Edits to a helical minibinder against a PIN domain-containing protein

The starting design was a 92-residue minibinder that laid its second and third helices against the target, a PIN domain-containing protein. All structures and binding effects here were computed, and none was tested experimentally.

Starting design: SAFREFFRAFRRLAREVYRRYGDDQVYAVARKADEEAEFYLNADDIEENAWLLEYYEAAFEYLRRNRAMRRARGTREYRRVERAYRRYYGRR

Target: MNTVANLSEDLEQIKTIFFDTAPIIYYIEANPIFGHLAKEVMDKVQSGELIAFSSVITLTEVLPKPINMGKKDLADRFVKFLKNGKNFNLMEISVNIGEKAGRLRGKYPALRSMDAIQISAALNAKADIFLTNDNKLKQIKEIKVIVLKDYLKNE

Predicted structure:
Amino acid sequence: MNTVANLSEDLEQIKTIFFDTAPIIYYIEANPIFGHLAKEVMDKVQSGELIAFSSVITLTEVLPKPINMGKKDLADRFVKFLKNGKNFNLMEISVNIGEKAGRLRGKYPALRSMDAIQISAALNAKADIFLTNDNKLKQIKEIKVIVLKDYLKNE
Amino acid sequence: SAFREFFRAFRRLAREVYRRYGDDQVYAVARKADEEAEFYLNADDIEENAWLLEYYEAAFEYLRRNRAMRRARGTREYRRVERAYRRYYGRR
């Protein structure tokens, strides 16, 4: 308990948040470990306390698993949420975002292409934080990165 | 692939732990792994989609502190997961 950060407290002073793919999946699928944390953030989006962003990269990443598994209803839920979610903005990837992503990969050689594009979309939106479950993305200095698993409580 | 070996081992361990000790969170994770097994064990390009892998990495890292999972330390199943995870994680 004493070593676990408080997610609601860390979100009190911010207005905008960019969602990486994994938190979206955890929210929509009600993930047994992370779903409650993702929901906590998304409840603040639904209320208007936070304005959320993600990008079309997220759209391309959420669909392969439900499609392969024949779960059309789940795939449709992802698409409907990403396109129509309240206070949720799905960004296209512009030339400027692409250039920014390339420059980030030069600065951070181990940064994967899709991660660089997501981070660059977040920077283009001037999001206050980038929400992910990938601990490696904490290396990025250009935006504050919050990793969901850091907020899990010990048993 | 290294991820497939880890996933297979983790799924087996999670099923055994919930069978023996009945932990609700381990059960939910094992059920989800069972539902997704065909996809993860058969997909050719899964490692190119980092988010697909992140859940089970994070699930294992979290659950190794879970009471029921801790009771399985020292078992063959648990050692298999740790070896497979080290191989998988070291290649990322």

On binder helix 2, Ala28 and Val29 rested on the target's Pro32 and Ile33, Lys32 paired with target Glu29, and Glu36, Phe39 and Tyr40 gathered around target Lys65. On helix 3, Trp51 lay against target Thr21, Ile25 and Glu61, while Tyr55 nestled among target Tyr26, Asn31, Ile33 and Phe34.

1. Predicted affinity after A14L, E36Q and Y40L was sharply reduced. Binder Glu36 had formed a salt bridge with target Lys65, Tyr40 had leaned on the same lysine, and Ala14 had made no stable contact. Glutamine cannot supply that charge pairing, but the variant could not be placed reliably on the target, and no single edit could be blamed.

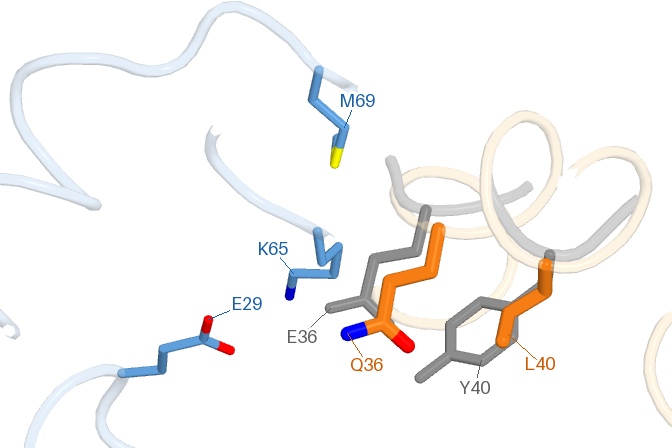
E36Q and Y40L near target Glu29, Lys65 and Met69, with old side chains in gray, new ones in orange and target residues in blue. Here and below, any dashes link polar atoms that lie close in one sampled model; the discussion ignores those that don't recur across predictions.

2. The model suggested that F39L with N66D left affinity far lower than before. Binder Phe39 had covered target Lys65, Asn68 and Met69, whereas Asn66 had no regular partner. Losing the ring was the more obvious suspect, though there was no trustworthy bound structure to check this against.

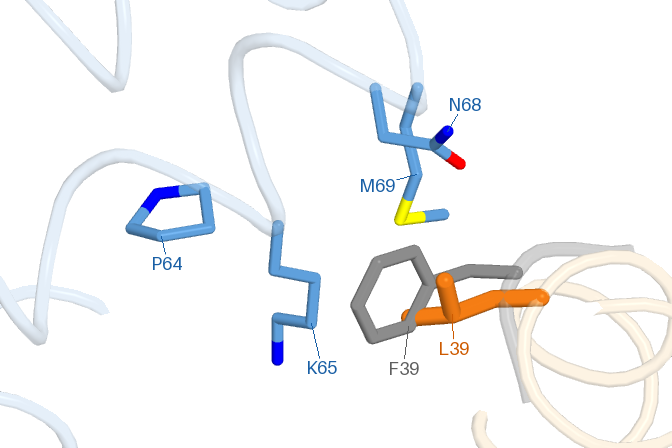
F39L beside target Pro64, Lys65, Asn68 and Met69.

3. In terms of predicted binding, E36M, W51N and Y55F together were a large step backward. They removed the binder's charge facing target Lys65, its big ring over target Thr21 and Ile25, and the hydroxyl of its Tyr55. No convincing complex emerged, so the cost of each remained unknown.

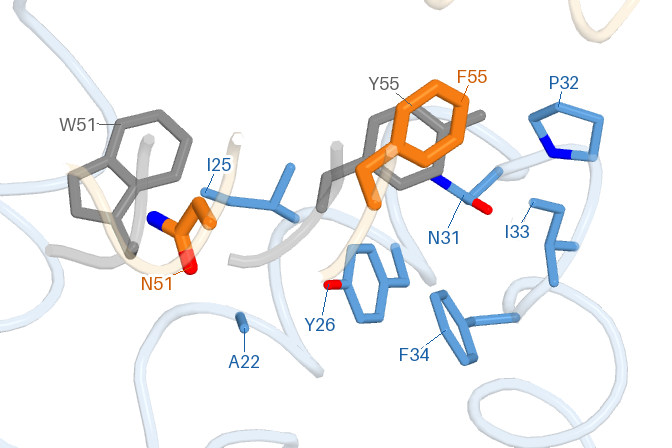
W51N and Y55F with target Ala22, Ile25, Tyr26 and Asn31 through Phe34.

4. The F39H edit compromised predicted affinity. Histidine still lay against target Lys65 and Asn68 and added a hydrogen bond to Asn68, but it lost Met69. The new polar bond apparently did not repay the loss of phenylalanine's hydrophobic coverage.

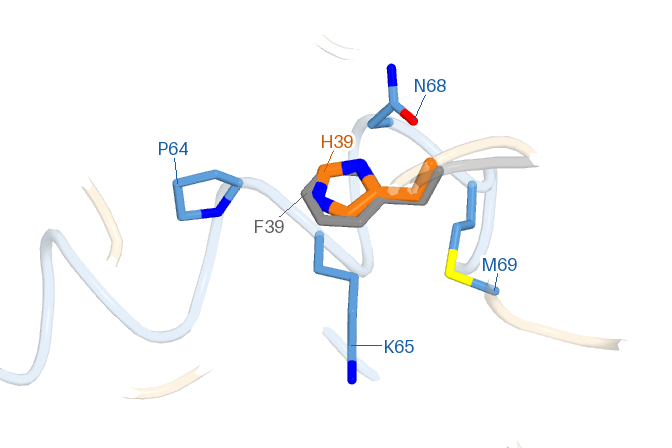
F39H next to target Pro64, Lys65, Asn68 and Met69.

5. Computed affinity after E36M, E48H and L52Q fell steeply. Binder Glu36 and Leu52 had both touched target Lys65, and Glu48 had hydrogen-bonded through its backbone to target Arg112. The new contacts could not be read with confidence. Every variant lacking Glu36 had fared badly, hinting that its salt bridge mattered, although each carried other edits too.

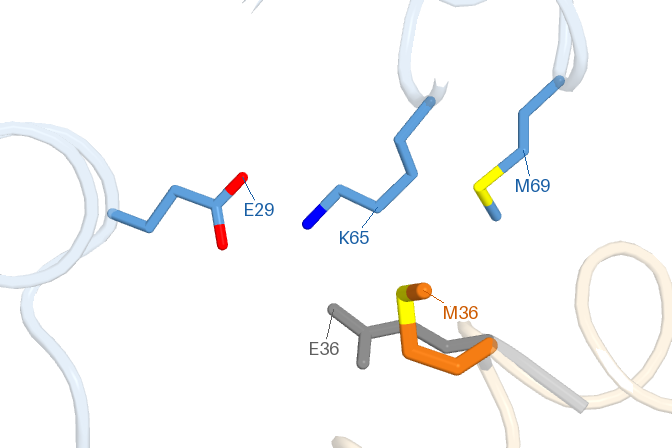
E36M with target Glu29, Lys65 and Met69.

6. The model put affinity after A59G lower than before. Alanine and glycine both only grazed target Ile33, and binder Glu61 even gained a salt bridge to target Lys149, so the contacts did not explain the drop. Glycine's flexibility may have destabilized helix 3.

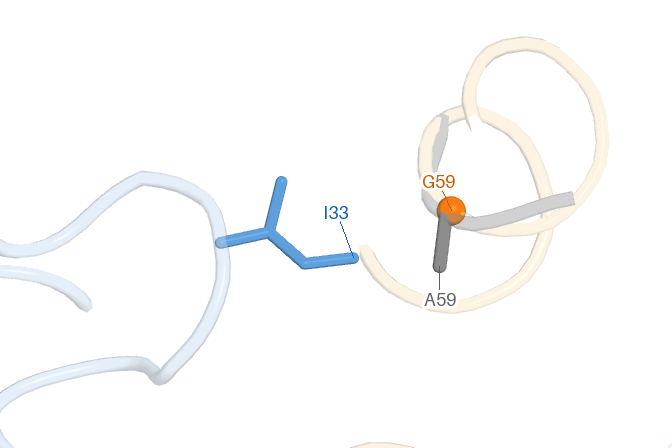
A59G beside target Ile33.

7. For predicted binding, L52Q alone was about level with the starting design, which stayed the best design so far. Leucine had packed against target Lys65, while glutamine merely brushed it. That packing seemed dispensable, and L52Q by itself was unlikely to account for variant 5.

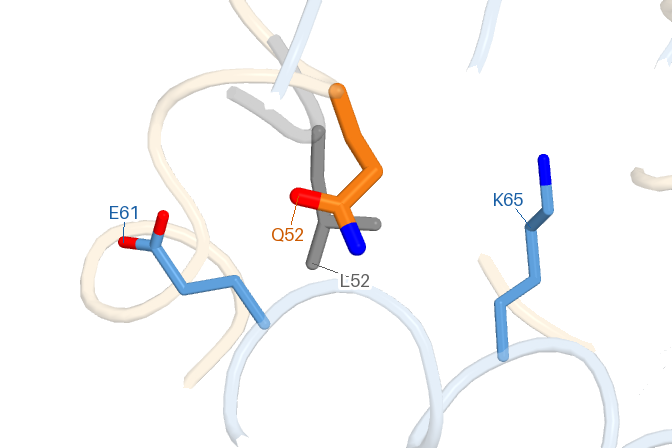
L52Q near target Glu61 and Lys65.

8. The A28L edit weakened modelled affinity. Both side chains sat on target Pro32, so the extra bulk found no new partner. The contacts showed no clear cause, but a small residue may fit more comfortably against this target loop.

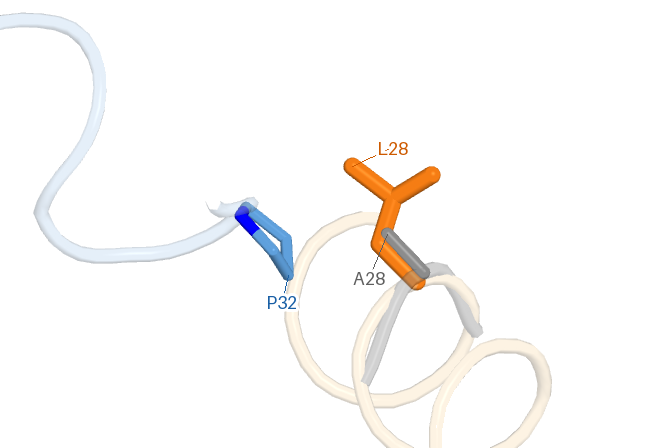
A28L against target Pro32.

9. Predicted affinity after A50E and R64A improved, and both were carried forward. Binder Ala50 had hardly reached target Arg112, whereas glutamate lay along it and formed salt bridges with it and target Lys136. Binder position 64 had no lasting contact before or after. Matching this positive patch with an acid was the likelier source of the gain, though the edits were not tried separately.

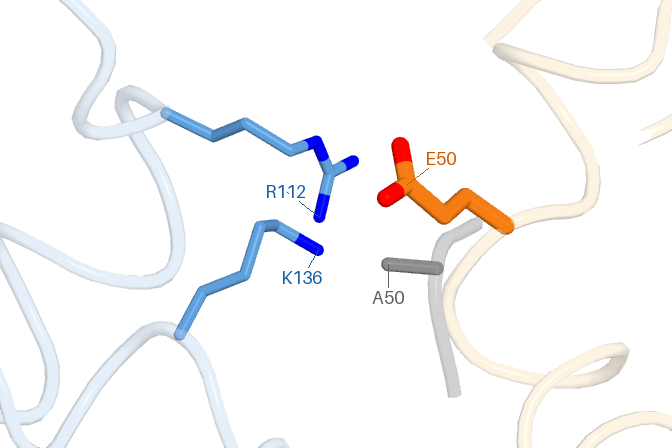
A50E with target Arg112 and Lys136.

10. The model suggested that Y62E left affinity below that of the best design so far. Glutamate touched target Ile33 and Leu152, just as tyrosine had. Both partners are hydrophobic, so an aromatic ring probably suited them better than a carboxylate, which is costly to pull out of water.

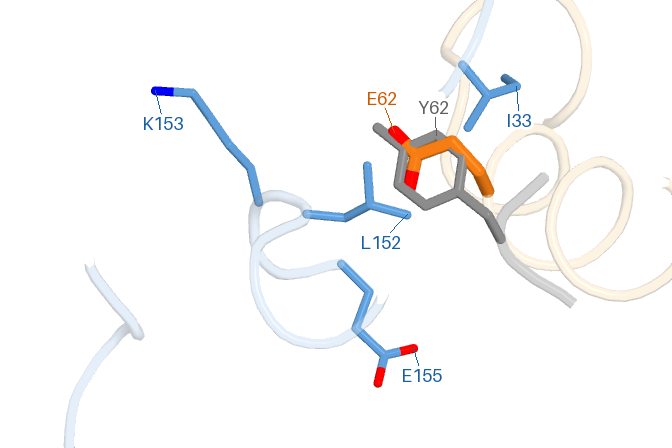
Y62E among target Ile33, Leu152, Lys153 and Glu155.

11. In terms of expected binding, F39M with R92M was a step backward. Binder Met39 kept the contacts with target Lys65, Asn68 and Met69, and Met92 removed a positive charge from near target Lys136. Neither change explained the loss, although a preference for a flat, nonpolar ring at position 39 would fit the leucine and histidine variants too.

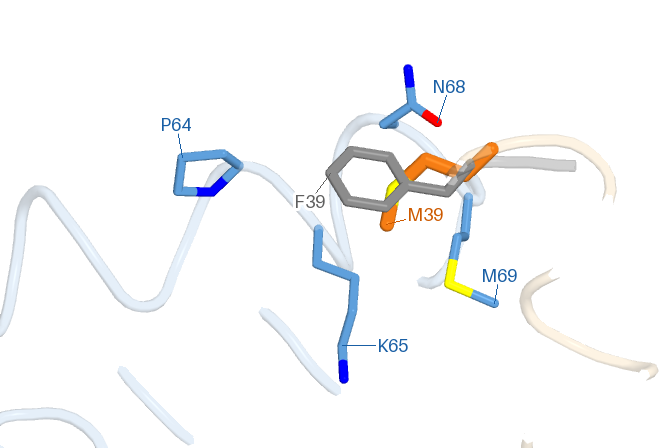
F39M alongside target Pro64, Lys65, Asn68 and Met69.

12. The W51Y edit boosted predicted affinity and was kept. In the best design so far, binder Trp51 had hydrogen-bonded to the backbone of target Glu61 but no longer showed its original packing. Tyrosine preserved that bond and settled against target Thr21, Ile25 and Glu61. The smaller ring may have made it easier to pack and donate a hydrogen bond at once.

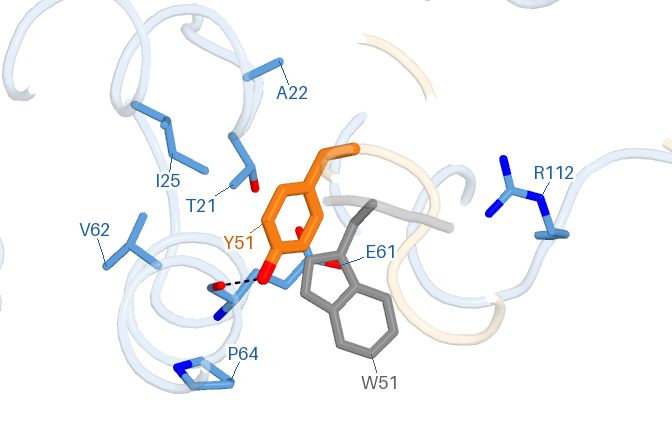
W51Y with target Thr21, Ile25, Glu61 and their neighbours.

13. Computed affinity after A2E, N49F and N66R rose, and all three were carried forward. None of the original residues had held a contact with the target, and binder Glu2 made none either. Phe49, however, lay on target Pro64, and Arg66 reached target Glu155 to form a salt bridge. Aromatic rings pack well on proline, so either loop edit could have helped by extending the interface. Elsewhere, binder Tyr40 regained its contact with target Lys65, and Val29 lost one with target Pro32. The gain came despite like charges approaching, binder Asp23 near target Glu155 and binder Arg92 near target Arg112.

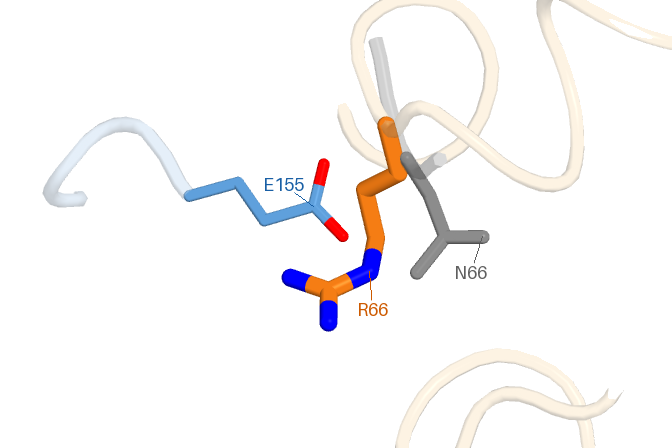
N66R beside target Glu155.

14. The model indicated that Q25L with Y55L left affinity far lower than before. Binder Leu55 retained target Tyr26 but lost Asn31, Ile33 and Phe34. Leu25 exchanged glutamine's hydrogen bond to the backbone of target Pro32 for packing on Pro32 and Ile33. Binder Tyr62 also gained a hydrogen bond to the backbone of target Lys153, and Leu63 met target Ile33. These additions evidently could not offset losing the tyrosine ring, the glutamine bond, or both.

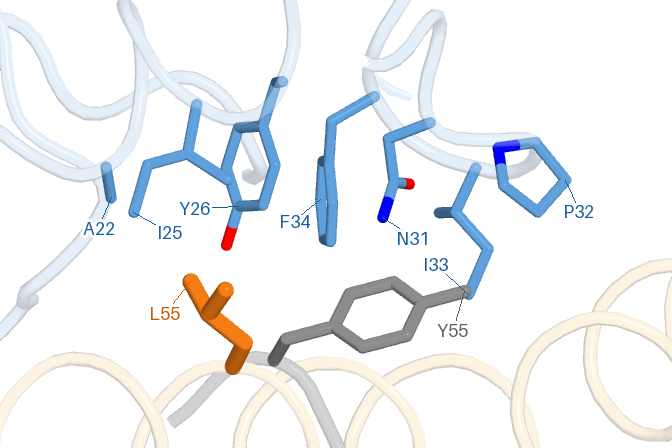
Y55L with target Ala22, Ile25, Tyr26 and Asn31 through Phe34.

15. For predicted binding, K32Y with R66L was a step back from the best design so far. Binder Tyr32 stayed on target Pro32 but offered target Glu29 a hydrogen bond in place of a salt bridge. Leu66 likewise touched target Glu155 without pairing with its charge. Among other shifts, binder Val29 replaced Ala28 against target Pro32, and Arg67 lost its backbone hydrogen bond to target Glu155. The missing salt bridges were a plausible cause, though their shares could not be separated.

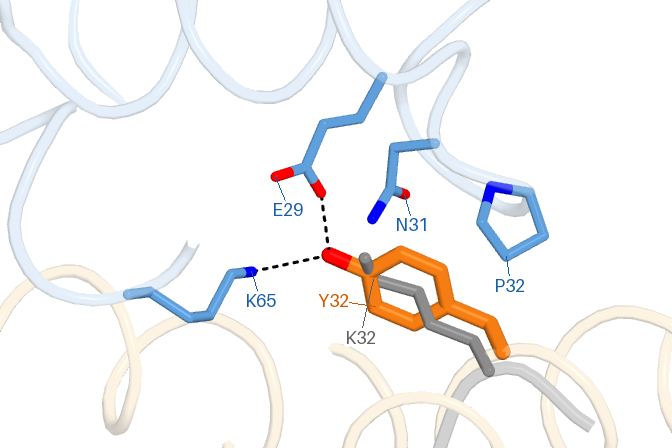
K32Y near target Glu29, Asn31, Pro32 and Lys65.

The best design overall was variant 13, which carried A2E, N49F, A50E, W51Y, R64A and N66R. It was predicted to bind far better than the start, with a confidently modelled interface.

Final design: SEFREFFRAFRRLAREVYRRYGDDQVYAVARKADEEAEFYLNADDIEEFEYLLEYYEAAFEYLARRRAMRRARGTREYRRVERAYRRYYGRR

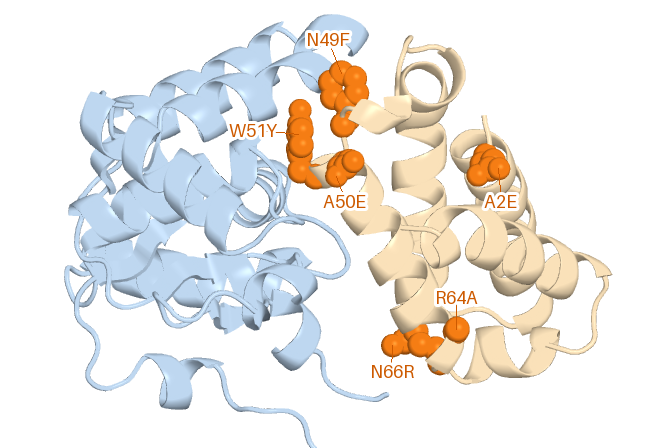
The whole final complex, with the target in pale blue, the binder in pale orange and side chains that differ from the start as orange spheres.

Against this target, the predictions favored an interface built on aromatic binder residues: Phe39 over target Lys65, Asn68 and Met69, Tyr51 against target Thr21, Ile25 and Glu61, and Tyr62 on target Ile33 and Leu152. Combined edits also pointed to Tyr55 beside target Tyr26 and Phe34, and possibly Phe49 on target Pro64. Around these rings, the predictions favored complementary charges, again judging from combined edits: acids at binder positions 36 and 50 facing target Lys65 and Arg112, and bases at 32 and 66 facing target Glu29 and Glu155. Binder position 52 tolerated glutamine. The changes to avoid, as modelled, were extra bulk at 28, glycine at 59, removing those charge pairs, and swapping the key rings for aliphatic or strongly polar side chains.